Interviewer: The target is a four helix bundle protein from Myroides: MSFVSVYQRDAMLIKSLELKLTIYKLTLENFKEDHLGAIAKMREISGMISLYIGLGLKSQIEEDFVCYLDDISNCCMTLEKQILLCGQLGFLINEDIVSLLDLKNIIFDFVGKQLFESRTANYYRLLHYRFT

The starting design is a 63-residue minibinder: MKKEEVLDRPERLIELYARIIEKAKELDKNKPEDDPEVSRKIQELIDRAYEIADIINELLDSL

A model of the two together, with the target as the first chain:
């Protein structure tokens, strides 16, 4: 098992915890004013990202982490919508929005790379089967 | 107590997680191939890091 590939997934768990912590930091003062539940939903989705990464990492089966990749990707897309909504509602300033999207995109880009590599491996397997 | 202070412990635990993973990476980088004692130590560090991640999530979820 290569040094780089083993620990890239642990680095994503760290990043997801940093994202969740940052959301809590930036919304501590405004949470009592969250009458529509926009901050609560943002916090919830960030927690789902950390949960899915953590569950995949704790599994002894590589296939479980791959199964969570689509769920993580969907959470990242939904989180972006919630971050922008909280900005529109005045709970986040533009600097904070940029910081949160940057953290989220580190995770989103990693998941996208993993999904692409999984699909590419399956394509080559199917291609070899068809031409052998 | 200020609400900002309730985030100090999760923040310190994230830093601890990162240090434990860096230690595991350093051991893995330097290990002889198939050394079971070093591999066991690496796994202990990784298991400890996952326990810390669970504590961080529990602390944040309690807010």
């Amino acid at each position: 098992m290569s040094f780089v590939s083993v620990y890239q997934r642990d680095a994503m768990l760290i990043k997801s915890l940093e994202l969740k912590l940052t959301i809590y930091k930036l919304t501590l003062e405004n949470f009592k004013e969250d009458h529509l539940g926009a901050i609560a939903k943002m916090r919830e989705i960030s927690g789902m990202i950390s949960l899915y990464i953590g569950l995949g990492l704790k599994s002894q089966i590589e296939e479980d982490f791959v199964c969570y990749l689509d769920d993580i990707s969907n959470c990242c897309m939904t989180l972006e919508k919630q971050i922008l909504l909280c900005g529109q509602l005045g709970f986040l300033i533009n600097e904070d929005i940029v910081s949160l999207l940057d953290l989220k995109n580190i995770i989103f880009d990693f998941v996208g790379k993993q999904l692409f590599e999984s699909r590419t491996a399956n394509y080559y397997r199917l291609l070899h089967y068809r031409f052998t | 107590m200020k609400k900002e202070e309730v985030l100090d412990r999760p923040e310190r635990l994230i830093e601890l997680y990162a240090r434990i993973i860096e230690k595991a990476k350093e051991l893995d980088k330097n290990k002889p191939e198939d050394d079971p004692e070093v591999s066991r130590k690496i796994q202990e560090l990784i298991d400890r890091a996952y326990e810390i991640a669970d504590i961080i999530n529990e602390l944040l979820d309690s807010l």

Where do they meet?

Designer: Two binder helices lie against a largely helical site. The target offers a hydrophobic strip of L13, I14, L17, L21, Y24 and L28, with F3 and Y7 at one end and the charged D10, E18, K20, K25 and K58 alongside. All structures and binding effects here are computed, not measured. Each trial mutates the parent, meaning the best design so far.

Interviewer: What does Y17→E + K25→M do in the binder's first helix?

Designer: It is predicted to impair binding severely. In the parent, Y17 hydrogen-bonds to target D10 and rests against L13 and I14, while binder K25 lies against target Y7. The variant cannot be placed reliably. Glutamate probably suits neither the hydrophobic patch nor the nearby acid, though either mutation could contribute.

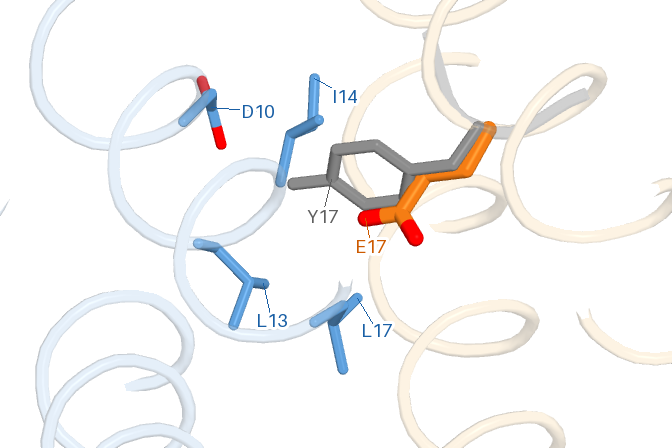
Y17→E overlaid on the parent's pose, with the old side chain gray, the new one orange and target D10, L13, I14 and L17 blue. Here and below, any dashes link polar atoms that lie close in one sampled model; the discussion ignores those that don't recur across predictions.

Interviewer: And Y17→Q alone?

Designer: Predicted binding is again severely impaired, with no dependable pose. Glutamine is neutral, so losing tyrosine's nonpolar surface may be enough to cause the damage.

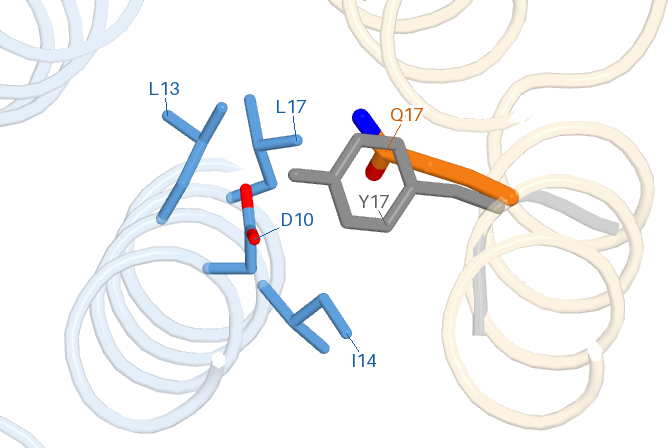
Y17→Q overlaid on the parent's pose, near target D10, L13, I14 and L17.

Interviewer: What about K29→A, further along that helix?

Designer: Binding is predicted to stay about the same. Neither side chain keeps a contact with the target, and the small shifts around target Y7 bring no net benefit.

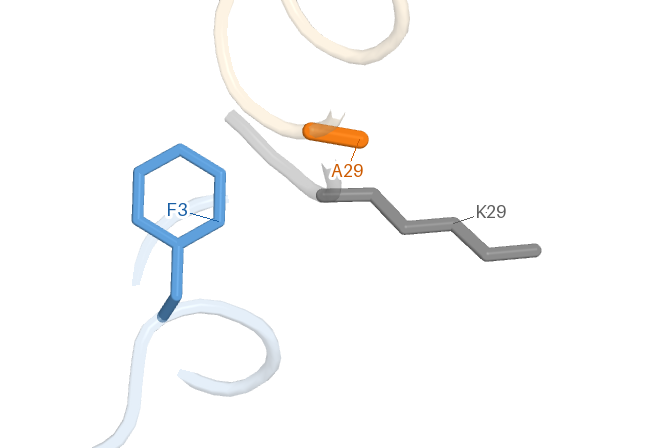
K29→A, with target F3.

Interviewer: And P36→T, in the second helix?

Designer: That also leaves predicted binding essentially unchanged. The position is away from the interface, and neither proline nor threonine engages the target.

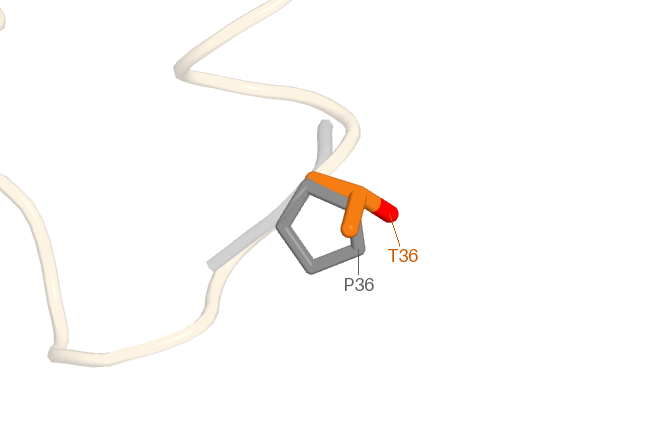
P36→T, with no target residue close enough to draw.

Interviewer: How does I14→L + D28→E fare in the first helix?

Designer: The pair is neutral for predicted binding. Leucine keeps isoleucine's contacts with target L17 and E18 but loses L21. Glutamate gives up aspartate's packing against target F3 and Y7 and only grazes V6. These conservative mutations seem tolerated, but are not carried forward.

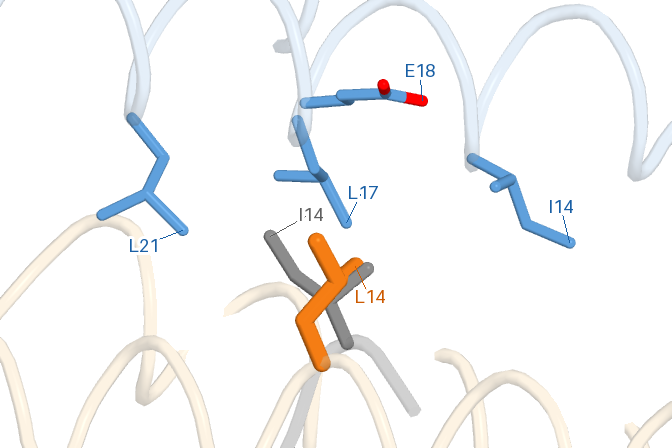
I14→L among target I14, L17, E18 and L21.

Interviewer: What happens with I14→N?

Designer: It is predicted to impair binding. Asparagine hydrogen-bonds to the backbone of the target's own I14 and still touches L21, but loses L17 and E18. The new bond apparently cannot repay the cost of putting a polar group on a hydrophobic surface.

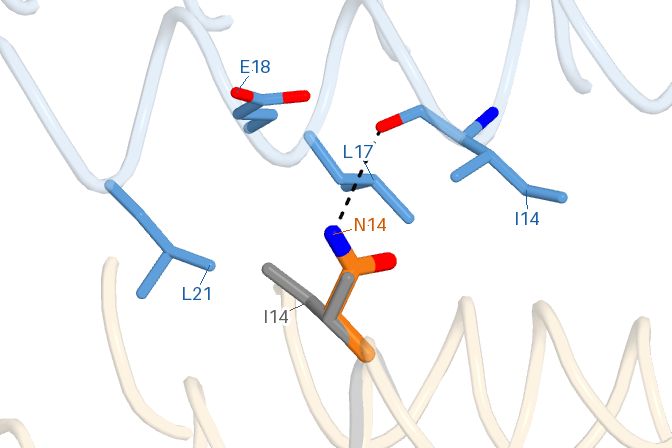
I14→N beside target I14, L17, E18 and L21.

Interviewer: And E4→L + D61→M, one in each helix?

Designer: A large impairment of binding is predicted, and the pose becomes uncertain. In the parent, E4 only brushes target L28, whereas D61 forms a salt bridge with target K20. Losing that charge pair is a plausible cause, but the trial does not separate the mutations.

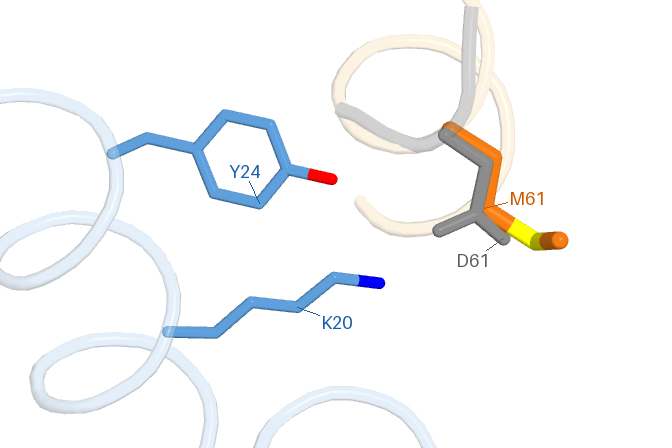
D61→M, with target K20 and Y24.

Interviewer: What about L60→D, near the end of the second helix?

Designer: It impairs modelled binding. Binder L60 nestles against target K20, L21 and Y24. With aspartate, the binder sits differently and forms a salt bridge to target R43, suggesting that the original nonpolar niche does not accommodate the charge.

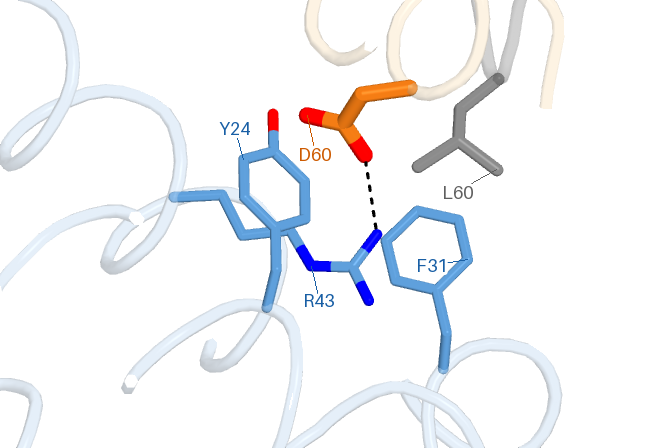
L60→D with the parent overlaid on the variant's pose, showing target Y24, F31 and R43.

Interviewer: What comes of A18→K + K41→R?

Designer: This pair is predicted to improve binding and becomes the parent. In the first helix, A18 scarcely reaches target I14. Lysine lies against it and forms a salt bridge with target E18, a good match for a hydrocarbon stem with a charged tip. Binder I14 and Y50 also gain packing, although Y17 loses its hydrogen bond to target D10. Position 41, in the second helix, makes no lasting contact either way, so K18 is the likelier contributor, though it is not tested alone.

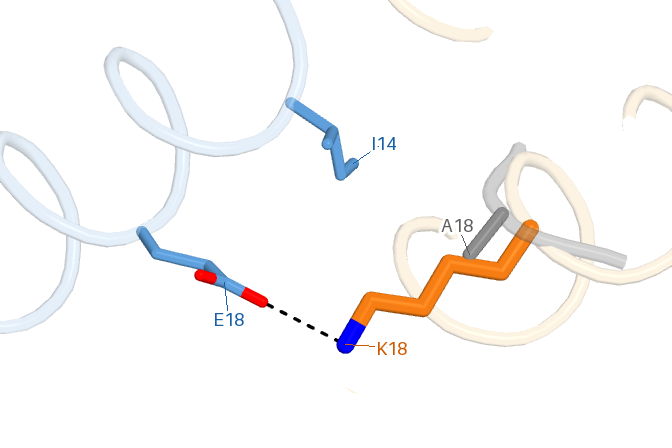
A18→K, with target I14 and E18.

Interviewer: From that parent, what does L7→S + L60→Q do?

Designer: Binding is predicted to be greatly impaired. L7, in the first helix, covers target L21, K25 and L28, while serine holds no steady contact. The binder shifts, with Q60 meeting target F31 and hydrogen-bonding to R43. Replacing both leucines probably removes the hydrophobic anchoring at this end.

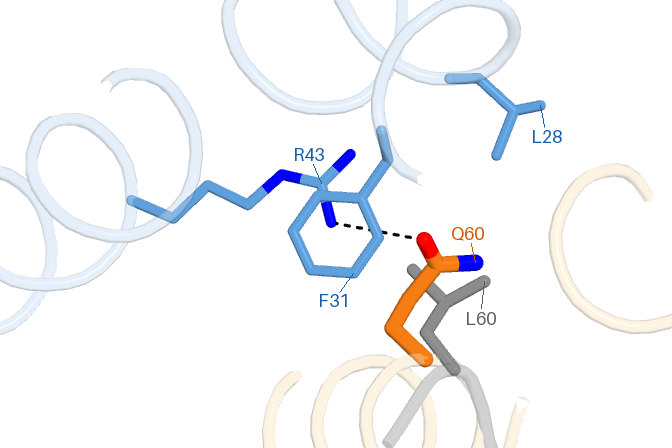
L60→Q with the parent overlaid on the variant's pose, showing target L28, F31 and R43.

Interviewer: And L7→W + I14→N?

Designer: It sharply impairs predicted binding, leaving no trustworthy pose. Both original side chains lie on the strip around target L21. I14→N was already unfavorable alone, and tryptophan may be too bulky, but its share is unclear.

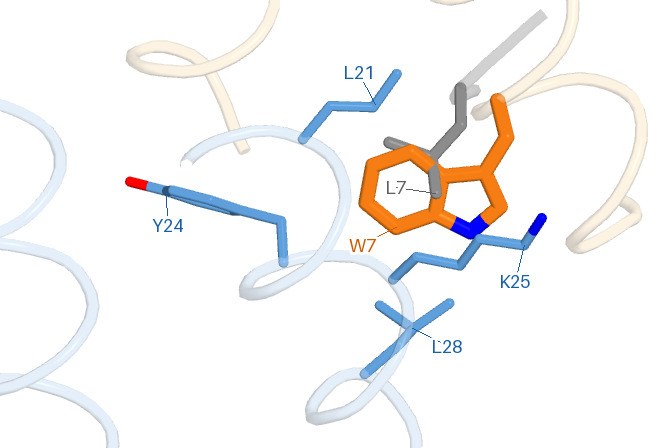
L7→W near target L21, Y24, K25 and L28.

Interviewer: How about L7→Q + D54→V?

Designer: The prediction is heavily impaired binding. Glutamine retains target K25 but loses L21 and L28, and binder I14, Y17 and K18 each shed some packing. Position 54, in the second helix, has no stable contact in this parent or the variant, which points tentatively to the lost leucine.

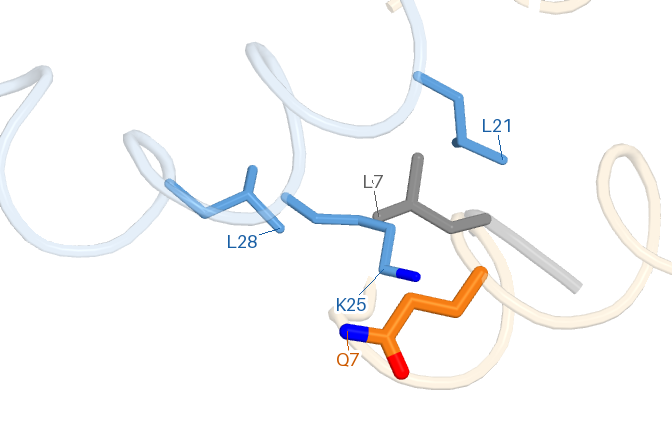
L7→Q beside target L21, K25 and L28.

Interviewer: What does K3→V + I46→S give?

Designer: It is expected to impair binding, for reasons the contacts leave unclear. Valine, early in the first helix, touches target L28 as lysine does. Position 46, in the second, only skims the target either way, though nearby binder Y50 loses target L13.

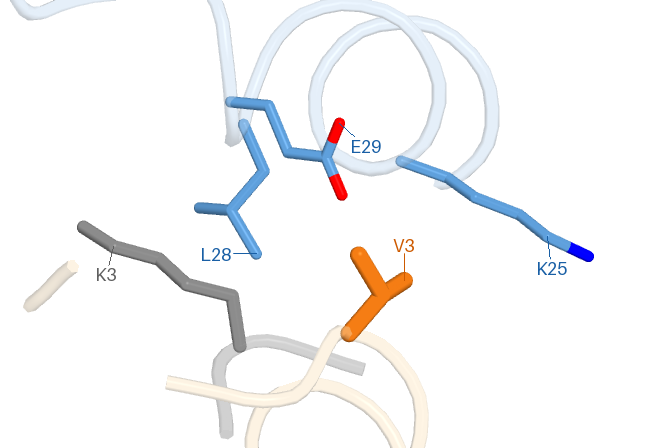
K3→V, with target K25, L28 and E29.

Interviewer: And N57→V, in the second helix?

Designer: Computed binding is impaired. Asparagine hydrogen-bonds to target K20, which valine's side chain cannot do, and valine hardly reaches target L17. Binder L60 also loses target Y24. This spot seems to need a polar partner more than extra hydrophobic surface.

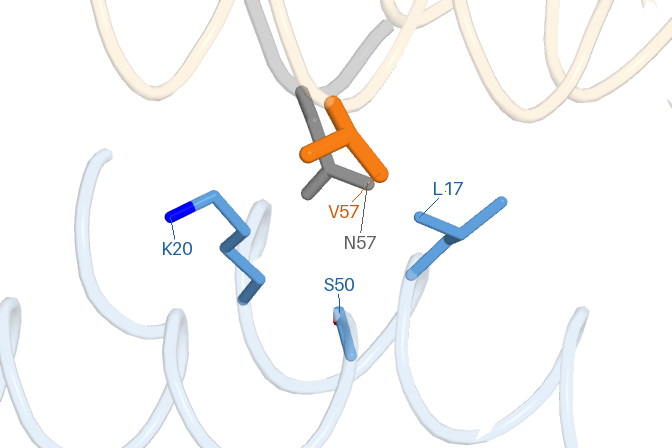
N57→V near target L17, K20 and S50.

Interviewer: What about Y17→Q + K18→A?

Designer: Together they are predicted to impair binding severely, and no reliable pose emerges. They remove the ring lying on target L13 and I14 and the salt bridge to target E18. Y17→Q alone was very damaging earlier, so this says little about K18.

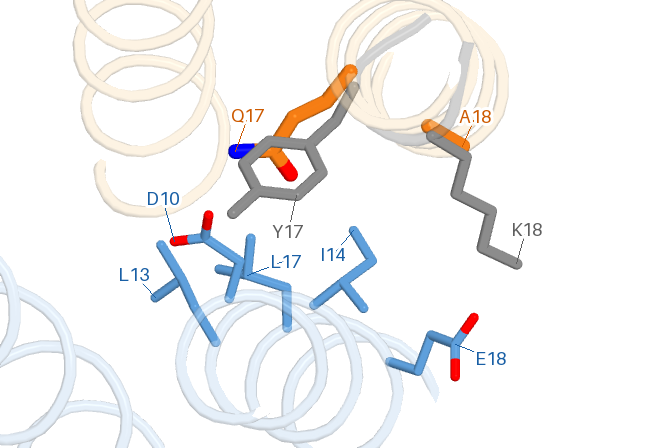
Y17→Q + K18→A overlaid on the parent's pose, with target D10, L13, I14, L17 and E18.

Interviewer: And Y17→M?

Designer: It is predicted to improve binding greatly, and it is kept. Methionine preserves tyrosine's contacts with target L13 and I14 and also reaches L17, while binder L7 regains target Y24. A flexible nonpolar chain probably fits this patch better than a rigid ring. Glutamine and glutamate have similar reach but are polar, which would explain their opposite effect.

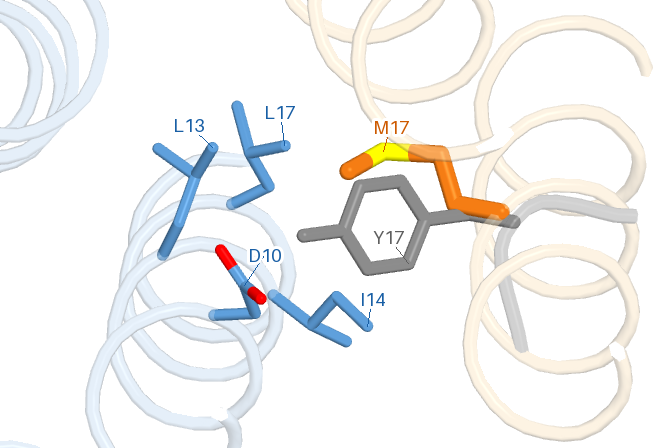
Y17→M among target D10, L13, I14 and L17.

Interviewer: Which design is best overall?

Designer: The one carrying Y17→M + A18→K + K41→R, with a confidently modelled interface and far better predicted binding than the start: MKKEEVLDRPERLIELMKRIIEKAKELDKNKPEDDPEVSRRIQELIDRAYEIADIINELLDSL

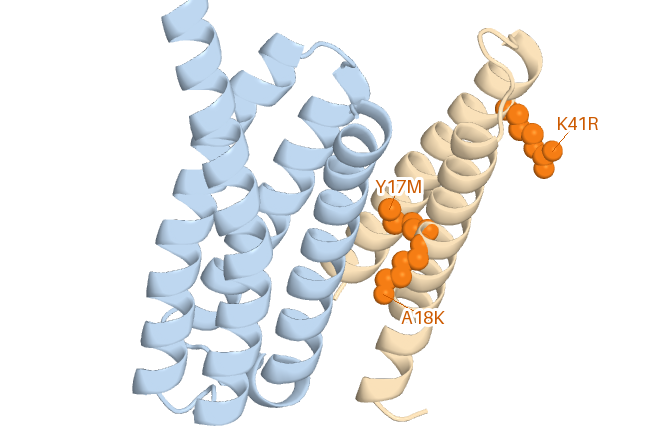
The final complex, with the target pale blue, the binder pale orange and the side chains from Y17→M + A18→K + K41→R as orange spheres.

Interviewer: So what does this target want from a binder?

Designer: The predictions favor nonpolar side chains along its hydrophobic strip: leucine at binder positions 7 and 60, isoleucine or leucine at 14, and especially methionine at 17. Beside the strip, they favor polar partners: binder N57 for target K20 and, judging only from paired mutations, binder K18 for target E18 and binder D61 for target K20. Binder E11 and Y50 also engage the target but are untested, while the mutations at 29 and 36 matter little. Avoid making the hydrophobic anchors polar or charged, even when that offers a new hydrogen bond or salt bridge, and avoid trading the polar partners of target K20 for hydrophobic residues.